The target is phosphoribosylglycinamide formyltransferase: MERQVIGVLVSGSGSNLQALLDAGLPVSAVAANLEGVPALERAARAGVAHAAFPLDAHVDRAARDLAMADWLVAQGVTLVVCAGYMHLLTPAFLDRFPGRVVNVHPALLPSFPGAHAVADALAAGVAQTGATVHLVDAGVDTGPVIRQEPVPVLPGDTPETLHARIRAVEQRLLPQVVKELVGA

The starting binder is a nanobody, numbered sequentially along its chain: QVQLQESGGGLVQAGGSLRLSCAASGRTISDFLMGWYRQAPGKERELVATITYEGDAIYADSVRGRFTIARDNAKNTVYLQMNSLNPEDTAVYYCNARDMYFDDTENPYYWGQGTQVTVSS

Here is the predicted structure of the unmutated complex.
Amino acid sequence: MERQVIGVLVSGSGSNLQALLDAGLPVSAVAANLEGVPALERAARAGVAHAAFPLDAHVDRAARDLAMADWLVAQGVTLVVCAGYMHLLTPAFLDRFPGRVVNVHPALLPSFPGAHAVADALAAGVAQTGATVHLVDAGVDTGPVIRQEPVPVLPGDTPETLHARIRAVEQRLLPQVVKELVGA
Amino acid sequence: QVQLQESGGGLVQAGGSLRLSCAASGRTISDFLMGWYRQAPGKERELVATITYEGDAIYADSVRGRFTIARDNAKNTVYLQMNSLNPEDTAVYYCNARDMYFDDTENPYYWGQGTQVTVSS
């Protein structure tokens, strides 16, 4: 059985990255689409290879995605986990990791896809939302669901309080799913 | 689209303090990684500090412990408190907003026009 090696894509604070590291999962590479994000500092402190691939350093999104995928391949990555990564991945990336890209999304997909899922759920007045771990295809949050967990929307929630509640679930759910995917 | 307006720059003696403000309009700062960058004459623009929606901040080593970035969501404003200033801090300081949720097809990065900070010895 070939060992699974995890690469993590991040855009921000990296709380889900930290949850993967804390679970002892074999994370060997962390890539960000932005410089100057706390998630890259988390990778550095853990002794994990890390790099930024900002869009403005590349001719277009496909070129950025290809450079990022090639870097992850060079790090030996076999499974990619999008953990707070906020951009669509192009075929240039996805074709390097067919069926091997997983995302966590702060909603009960197919409800509230896209970048504003937490605010959209709150604005819609739903009694519950959730967290979804799914395979990534070329669409916006349209790949097969692996696991979901509902999260209540409470009276008086703001986007901040609701998002924090969802994050607590993501930080438990994502490491569980990734552990299963890598056979741990 | 978001528009960023910096203020609070000026001339200050070494050891002094300044507080920069970055007022955002058009969109809420909650959608962005907010940050401060600076550019001294003849040098490249460099990161000073960033802050996430959750309030997690990072700092360049040269300013860690002296500068503090903060956000005020009610005023849609980000601040940079600069203490213990020295002449090496002299630069134009730029506010930056980076959309964390999706790439903008025209420009995923928004910059203010900059505010001059000059630290005299």

Every structure here is computed rather than measured, as is every judgment that a mutation helps, harms or preserves binding.

For predicted binding to the target, is the Thr52→Leu variant an upgrade or a downgrade? A large downgrade. In the binder's CDR2 loop, Thr52 hydrogen-bonds to target Ser13 and rests against Pro38. Leucine is bulkier and has no hydroxyl, and the variant cannot be placed reliably on the target. This spot probably needs a small side chain that can hydrogen-bond. The starting design remains the incumbent, the best so far.

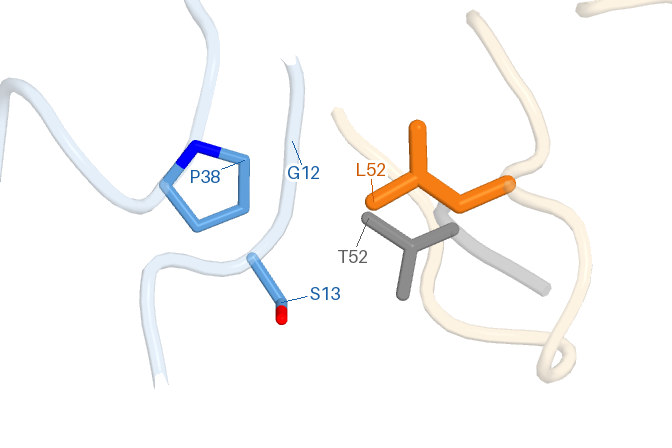
Binder Thr52→Leu beside target Gly12, Ser13 and Pro38, with the old side chain gray, the new one orange and target residues blue. The close-ups each come from a single predicted structure, whose polar contacts are dashed; the text counts only contacts that most of the models share.

With Thr52→Met/Phe102→Leu/Asp103→Tyr/Tyr109→Phe, is modelled binding tightened or loosened? Greatly loosened, by the look of it, and no dependable binding geometry emerges. Methionine again removes the hydroxyl at binder position 52. In CDR3, tyrosine cannot replace the salt bridges from Asp103 to target Arg61 and Arg64. Binder Phe102 only grazed target His87, while Tyr109 lay against target Asp56. No single mutation can be blamed.

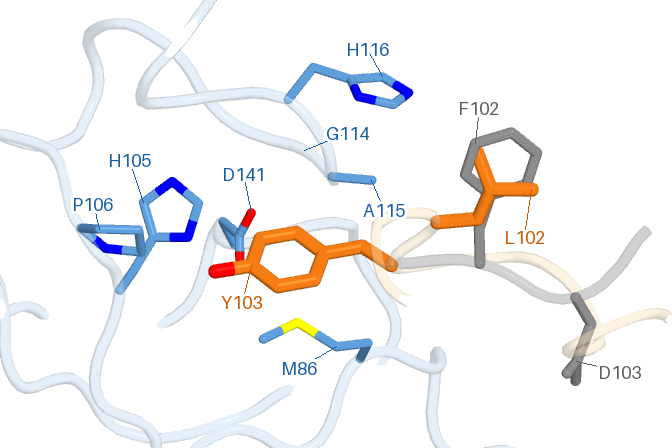
Binder Asp103→Tyr/Phe102→Leu laid onto the earlier pose, with target Met86, His105, Ala115 and His116 among the residues drawn.

Does Thr28→Ser/Thr52→Asn/Arg98→Tyr/Asp99→Asn leave the binder predicted to bind better or worse than the incumbent? Much worse, with its placement uncertain. Binder Thr28 and Asp99 had no lasting contact with the target, so suspicion falls on the other mutations. Asparagine is polar but may be the wrong shape to meet target Ser13, and the binder gives up the Arg98 side chain that hydrogen-bonded to the backbone of target Glu35.

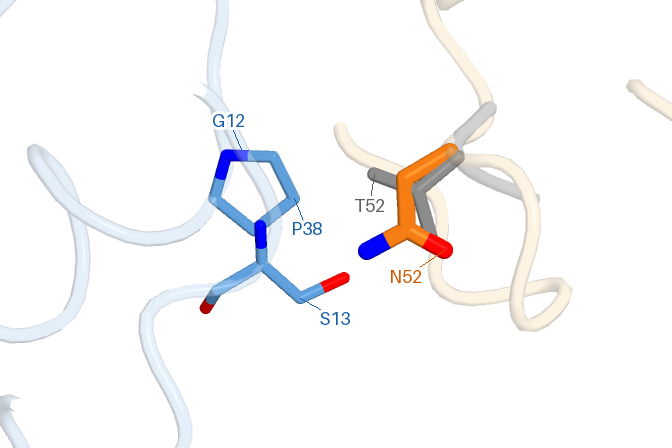
Binder Thr52→Asn laid onto the earlier pose, beside target Gly12, Ser13 and Pro38.

Is Glu54→Met/Tyr59→Val/Arg98→Lys/Phe102→Leu expected to strengthen the binder's hold on the target? No, it gets far weaker, and the model finds no convincing complex. Binder Glu54 hydrogen-bonded to target Ser13 and formed a salt bridge with Arg167, roles that uncharged methionine fills poorly. Lysine keeps the charge at binder position 98 but has less reach toward target Glu35. Binder Tyr59 and Phe102 were only marginal contacts. Losing the acid is a plausible cause, though it is not isolated.

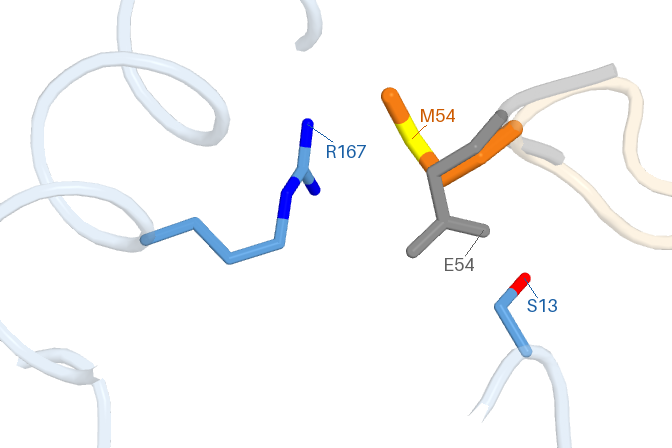
Binder Glu54→Met with target Ser13 and Arg167.

Does the Tyr53→Arg variant represent a predicted improvement in binding? No; it is neither better nor worse, and the incumbent stays. Binder Tyr53 lay against target Glu160 and hydrogen-bonded to its backbone. Arginine gives that up and brings a positive charge near target Arg167. The contacts do not explain why this costs so little, but the tyrosine appears dispensable.

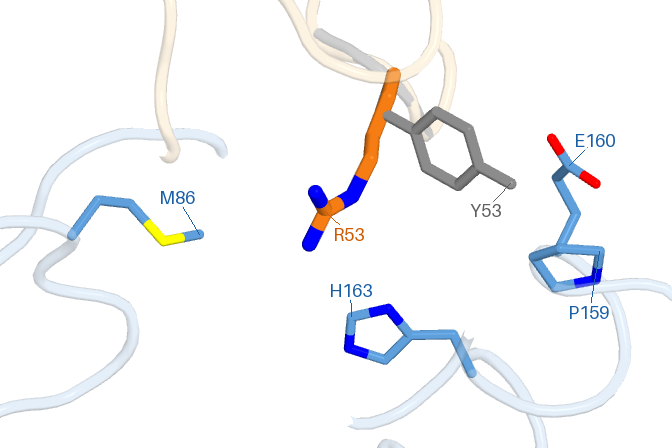
Binder Tyr53→Arg with target Met86, Pro159, Glu160 and His163.

Is Arg27→Ser/Thr52→Val/Tyr53→Gly/Phe102→Tyr a computed upgrade or downgrade? A steep downgrade, with no trustworthy pose. Valine has nearly the shape of threonine but cannot hydrogen-bond to target Ser13, which hints that the hydroxyl at binder position 52 matters as well as the size. Glycine also removes the side chain beside target Glu160 and may loosen CDR2, so the cause stays open. Binder Arg27 and Phe102 had little or no contact to lose.

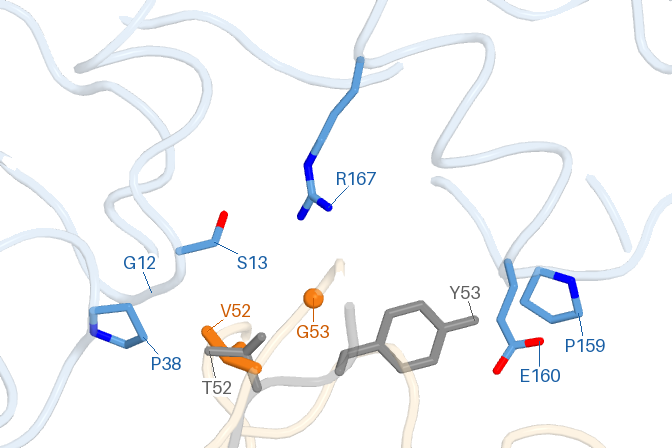
Binder Thr52→Val/Tyr53→Gly with target Gly12, Ser13, Pro38, Pro159, Glu160 and Arg167.

With Ile58→Ser, is predicted binding tightened or loosened? Tightened, by the look of it, and this variant becomes the incumbent. In CDR2, Ile58 leaned on target Gly36, Pro38 and Glu41. Serine stays against Pro38 and Glu41 and adds a hydrogen bond to Glu41, as does the backbone of binder Tyr59. Binder Glu54 loses its close packing with target Arg167. A small hydroxyl side chain seems to suit the target's glutamate better than a hydrocarbon does.

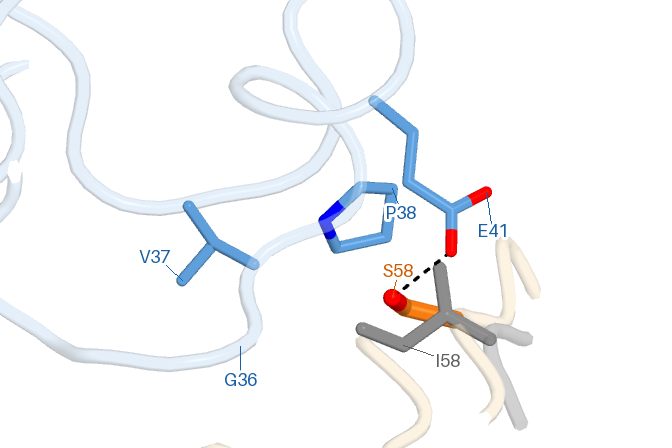
Binder Ile58→Ser with target Gly36, Val37, Pro38 and Glu41.

Does Thr52→Ser/Tyr53→Asp/Ala57→Thr/Tyr101→Phe leave modelled binding better or worse than the incumbent's? Better, and the whole set is carried forward. Binder Ser52 keeps the hydrogen bond to target Ser13 while letting go of Gly12 and Pro38. Binder Tyr53 had by now drifted out of steady contact, and its replacement just brushes Ser13. Thr57, like the alanine before it, only skims the target. Binder Phe101 keeps contact with target Ala115 but leaves Met86 and His116.

Nearby, binder Asp56 gains a salt bridge with target Arg42, and binder Glu54 settles against target Ser13 and Arg167. Some contacts go, including the hydrogen bonds from Glu54 to Ser13 and from binder Tyr59 to target Glu41. The gain may come from CDR2 reseating as a whole.

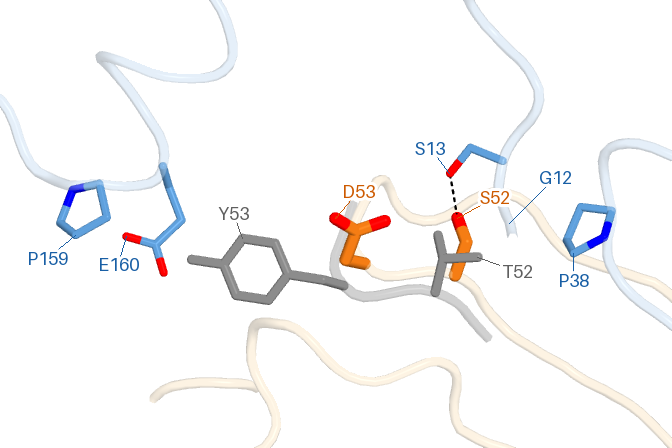
Binder Thr52→Ser/Tyr53→Asp with target Gly12, Ser13, Pro38, Pro159 and Glu160.

Is Ser52→Pro/Glu54→Ile/Pro108→Arg/Tyr109→Arg predicted to strengthen the binder's grip? No, it weakens sharply, and the binder has no clear resting place. Proline removes the hydroxyl that met target Ser13 and constrains the backbone. Isoleucine cannot reproduce the hydrogen bond from binder Glu54 to target Ser15 or its salt bridge with Arg167. In CDR3, arginines replace a proline with no steady contact and a tyrosine that touched target Leu34. The CDR2 losses are the likelier culprits.

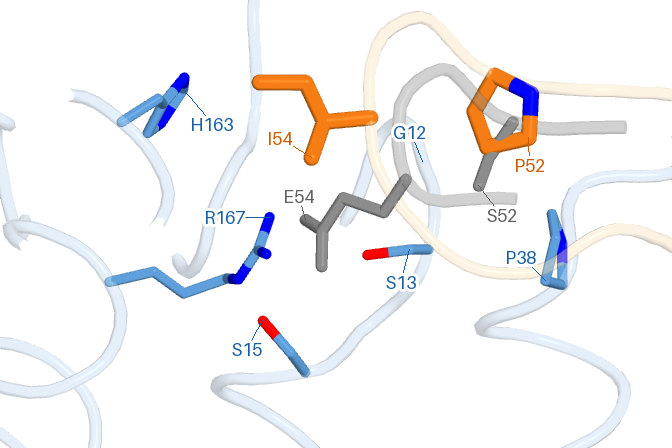
Binder Glu54→Ile/Ser52→Pro with target Gly12, Ser13, Ser15, Pro38, His163 and Arg167.

Does Thr50→Ile/Asp56→Thr/Phe102→Tyr/Glu106→Asp represent a computed improvement in binding? No, a large regression. Binder Ile50 sits against target Gly36 and Pro38 but lacks threonine's hydrogen bond to the Gly36 backbone. Binder Thr56 still touches target Ser13 and Pro38, without aspartate's hydrogen bond to Ser13 or salt bridge with Arg42. Binder Ser52 also loses its bond to Ser13, though Glu54 regains one. The CDR3 mutations change little at the interface. Packing alone seems a poor substitute for these polar links.

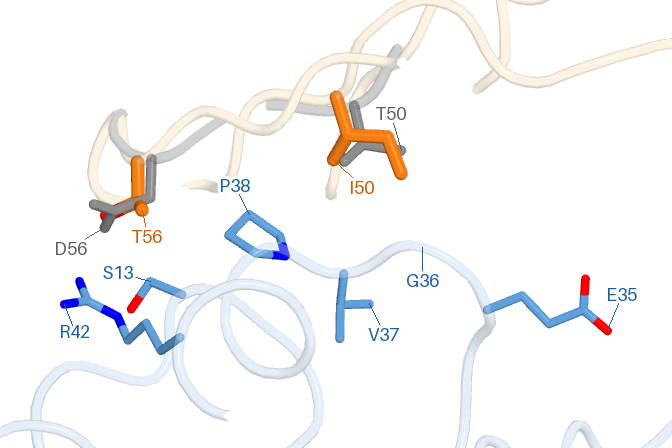
Binder Asp56→Thr/Thr50→Ile with target Ser13, Glu35, Gly36, Val37, Pro38 and Arg42.

For expected binding, is Asp56→Gln/Ser58→Asp/Thr105→Ile/Pro108→Ala an upgrade or a downgrade? A major downgrade, and the complex is too uncertain to read. Glutamine removes the charge that paired with target Arg42, while aspartate puts a negative charge where binder Ser58 hydrogen-bonded to target Glu41. Either could hurt, since both work against the local charge pattern. Binder Thr105 and Pro108 had little or no contact before.

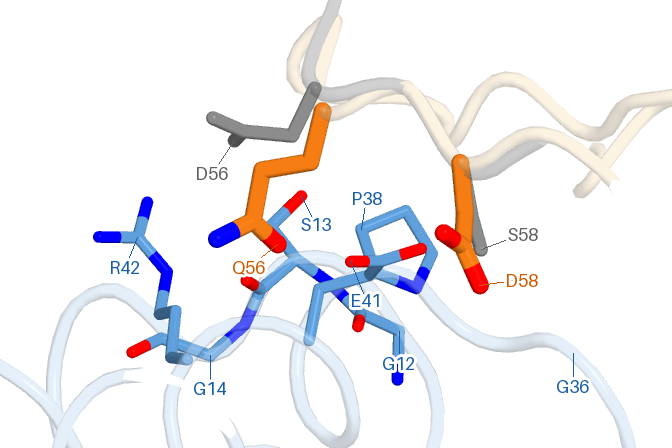
Binder Asp56→Gln/Ser58→Asp laid onto the earlier pose, with target Ser13, Pro38, Glu41 and Arg42 among the residues drawn.

With Asp53→Thr, is computed binding tightened or loosened? Loosened, it appears. Binder Asp53 only brushed target Ser13, and threonine makes no steady contact, although binder Glu54 recovers its hydrogen bond to Ser13. These contacts hardly explain the drop. A negative charge may help near target Arg167, but arginine was tolerated at position 53 in the starting design, so any such preference probably depends on the surrounding loop.

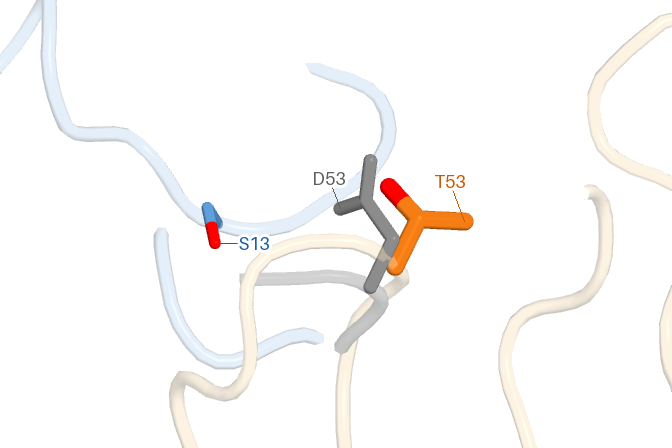
Binder Asp53→Thr beside target Ser13.

Does Asp104→Glu leave predicted binding better or worse than the incumbent's? Neither; it looks about equal, and the mutation is not kept. In CDR3, Asp104 had no lasting contact. The longer glutamate reaches the target, hydrogen-bonding to Asn33, pairing with Arg64 and lying against His87. It may add little because binder Asp103 already serves this patch. New contacts do not guarantee a better prediction.

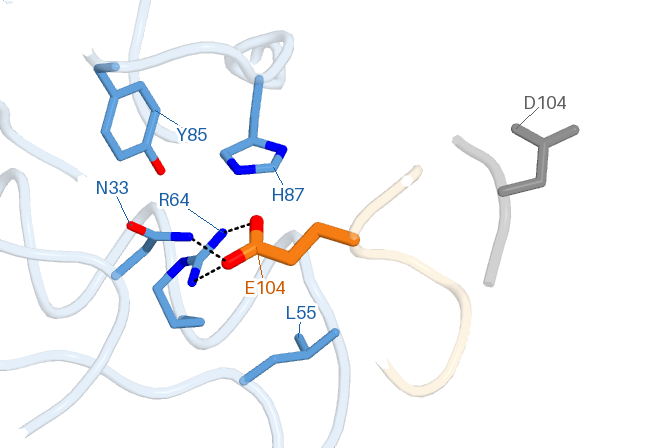
Binder Asp104→Glu, with the old binder laid onto the new pose, among target Asn33, Leu55, Arg64, Tyr85 and His87.

Is Ser30→Lys/Asp56→Asn/Thr57→Lys/Glu106→Asp expected to strengthen the hold on the target? No, it gets much weaker, with no reliable docking. Asparagine keeps the size of binder Asp56 but lacks the charge for target Arg42. The lysines replace light contacts, from binder Ser30 to target Glu160 and from binder Thr57 to target Pro38 and Glu41, while position 106 had none that lasted. Charge at position 56 again looks important, though the lysines may contribute.

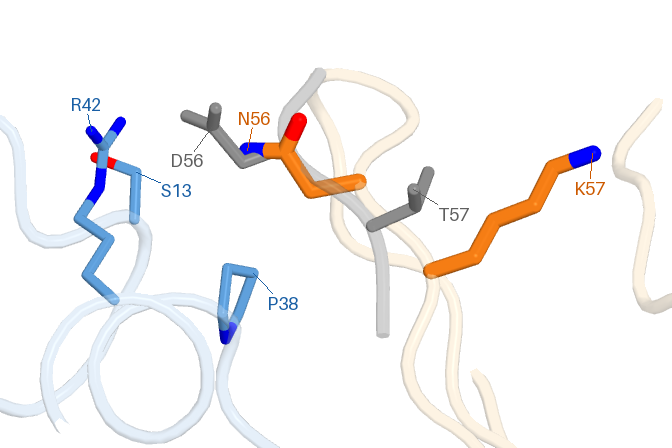
Binder Asp56→Asn/Thr57→Lys with target Ser13, Pro38 and Arg42.

Does Leu33→Thr/Ser52→Arg/Phe101→Ile/Tyr109→Gln represent a modelled improvement? No, a severe regression that leaves the pose in doubt. Arginine is probably too large for the place binder Ser52 occupies against target Ser13. The variant also gives up the aromatic rings that met target Ala115 and Leu34, and shortens binder Leu33, which lightly touched target Leu34, Val37 and Pro38. These effects cannot be separated.

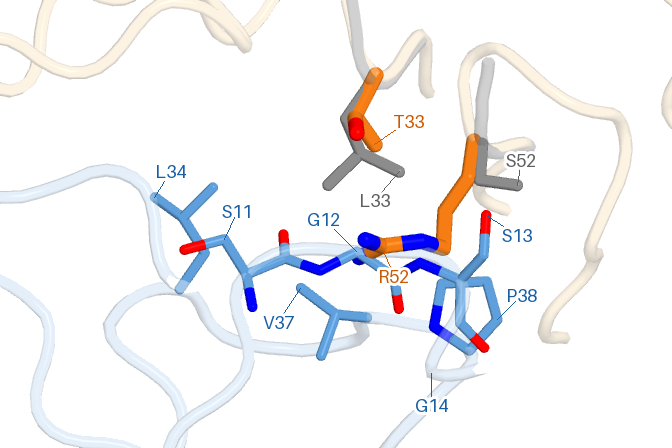
Binder Ser52→Arg/Leu33→Thr laid onto the earlier pose, with target Gly12, Ser13, Leu34 and Pro38 among the residues drawn.

For predicted binding, is Met100→Arg/Asp104→Glu/Thr105→Pro/Tyr109→Val an upgrade or a downgrade? A large upgrade, and the variant takes over as incumbent. Binder Glu104 now forms a salt bridge with target Arg61. Binder Met100 had grazed target Ser11, Gly12, Leu34 and Met86, whereas Arg100 sits near the like charge of target Arg167. Binder Pro105 and Val109 make no steady contact, giving up a light touch on target Leu55 and Arg61 and packing against Leu34, respectively.

Elsewhere, binder Ser30 gains a hydrogen bond to target Glu160, and binder Asp53 and Glu54 bond to target Ser13 as binder Asp56 releases it. Since Asp104→Glu alone made no clear difference, the gain needs at least one of the other mutations. Proline may stiffen CDR3, but the contacts do not fully account for the result.

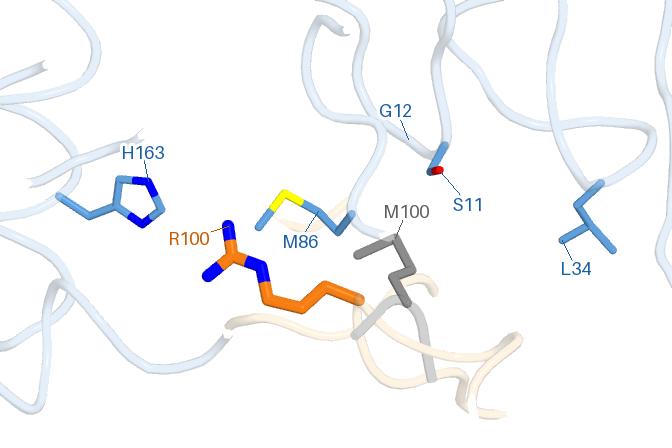
Binder Met100→Arg with target Ser11, Gly12, Leu34, Met86 and His163.

With Leu33→Phe, is modelled binding tightened or loosened? Much loosened, by the look of it. In CDR1, Leu33 only skimmed the target, while phenylalanine presses against target Gly12, Val37 and Pro38. Binder Ser30 loses its hydrogen bond to target Glu160, and binder Asp53 loses its links to target Ser13 and Arg167, although binder Asp56 regains Ser13. The ring probably acts as a wedge that shifts neighbouring polar groups out of place.

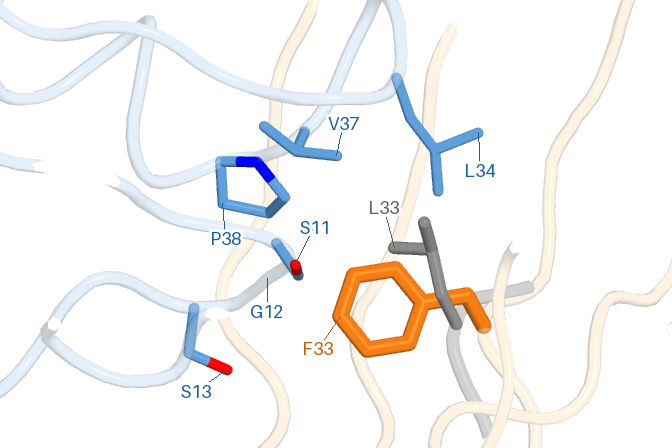
Binder Leu33→Phe with target Ser11, Gly12, Ser13, Leu34, Val37 and Pro38.

Does Asp56→Gln/Phe101→Val/Asp103→Leu/Glu104→Ser leave expected binding better or worse than the incumbent's? Far worse, and no credible arrangement is found. The variant removes the acids that paired with target Arg42, Arg64 and Arg61. Leucine also cannot make the side-chain hydrogen bond from binder Asp103 to target Asn33, and valine offers less surface than binder Phe101 to target Met86 and Ala115. The damage may well be shared.

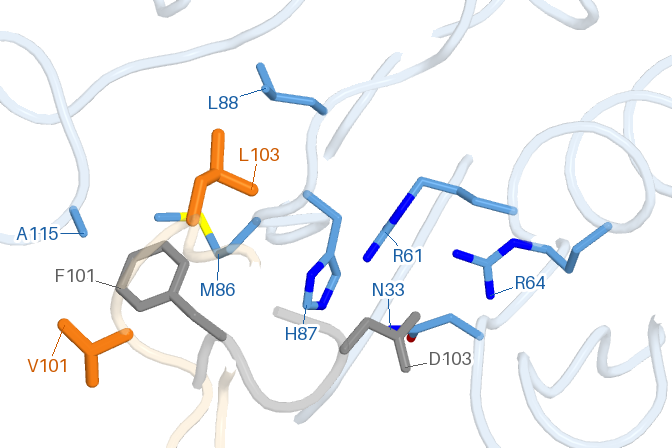
Binder Asp103→Leu/Phe101→Val laid onto the earlier pose, with target Asn33, Arg61, Arg64, Met86, His87, Leu88 and Ala115.

The best design overall comes from the Met100→Arg/Asp104→Glu/Thr105→Pro/Tyr109→Val round and also carries Ile58→Ser and Thr52→Ser/Tyr53→Asp/Ala57→Thr/Tyr101→Phe. It is predicted to bind far better than the start, with a confidently modelled interface.

Its sequence is: QVQLQESGGGLVQAGGSLRLSCAASGRTISDFLMGWYRQAPGKERELVATISDEGDTSYADSVRGRFTIARDNAKNTVYLQMNSLNPEDTAVYYCNARDRFFDEPENPVYWGQGTQVTVSS

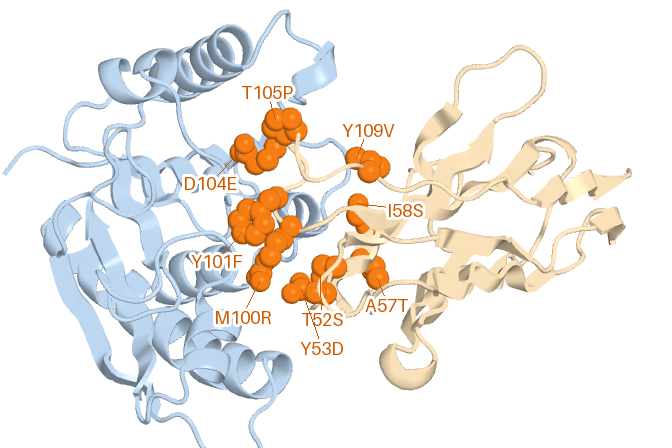
The final complex, with the target pale blue, the binder pale orange and side chains that differ from the start as orange spheres.

The predictions favor a binder that meets this target's arginines with acids: Asp53 and Glu54 for target Arg167, Asp56 for Arg42, and Asp103 and Glu104 for the target's Arg64 and Arg61. They also favor small hydroxyl side chains, with binder Thr50 at the target's Gly36 backbone, Ser52 at Ser13, Ser58 at Glu41 and Ser30 at Glu160. The binder's own framework Arg64 pairs with target Glu41, while its Phe101 covers target Met86 and Ala115 and its Phe102 lies against target Asn33 and Leu34.

The predictions disfavor bulk or loss of the hydroxyl at binder position 52, an aromatic ring at 33, and threonine in place of Asp53. Neutralizing binder positions 54, 56 or 103 also looks unwise, though that evidence comes only from combined mutations. Extra packing that displaces the polar network is best avoided.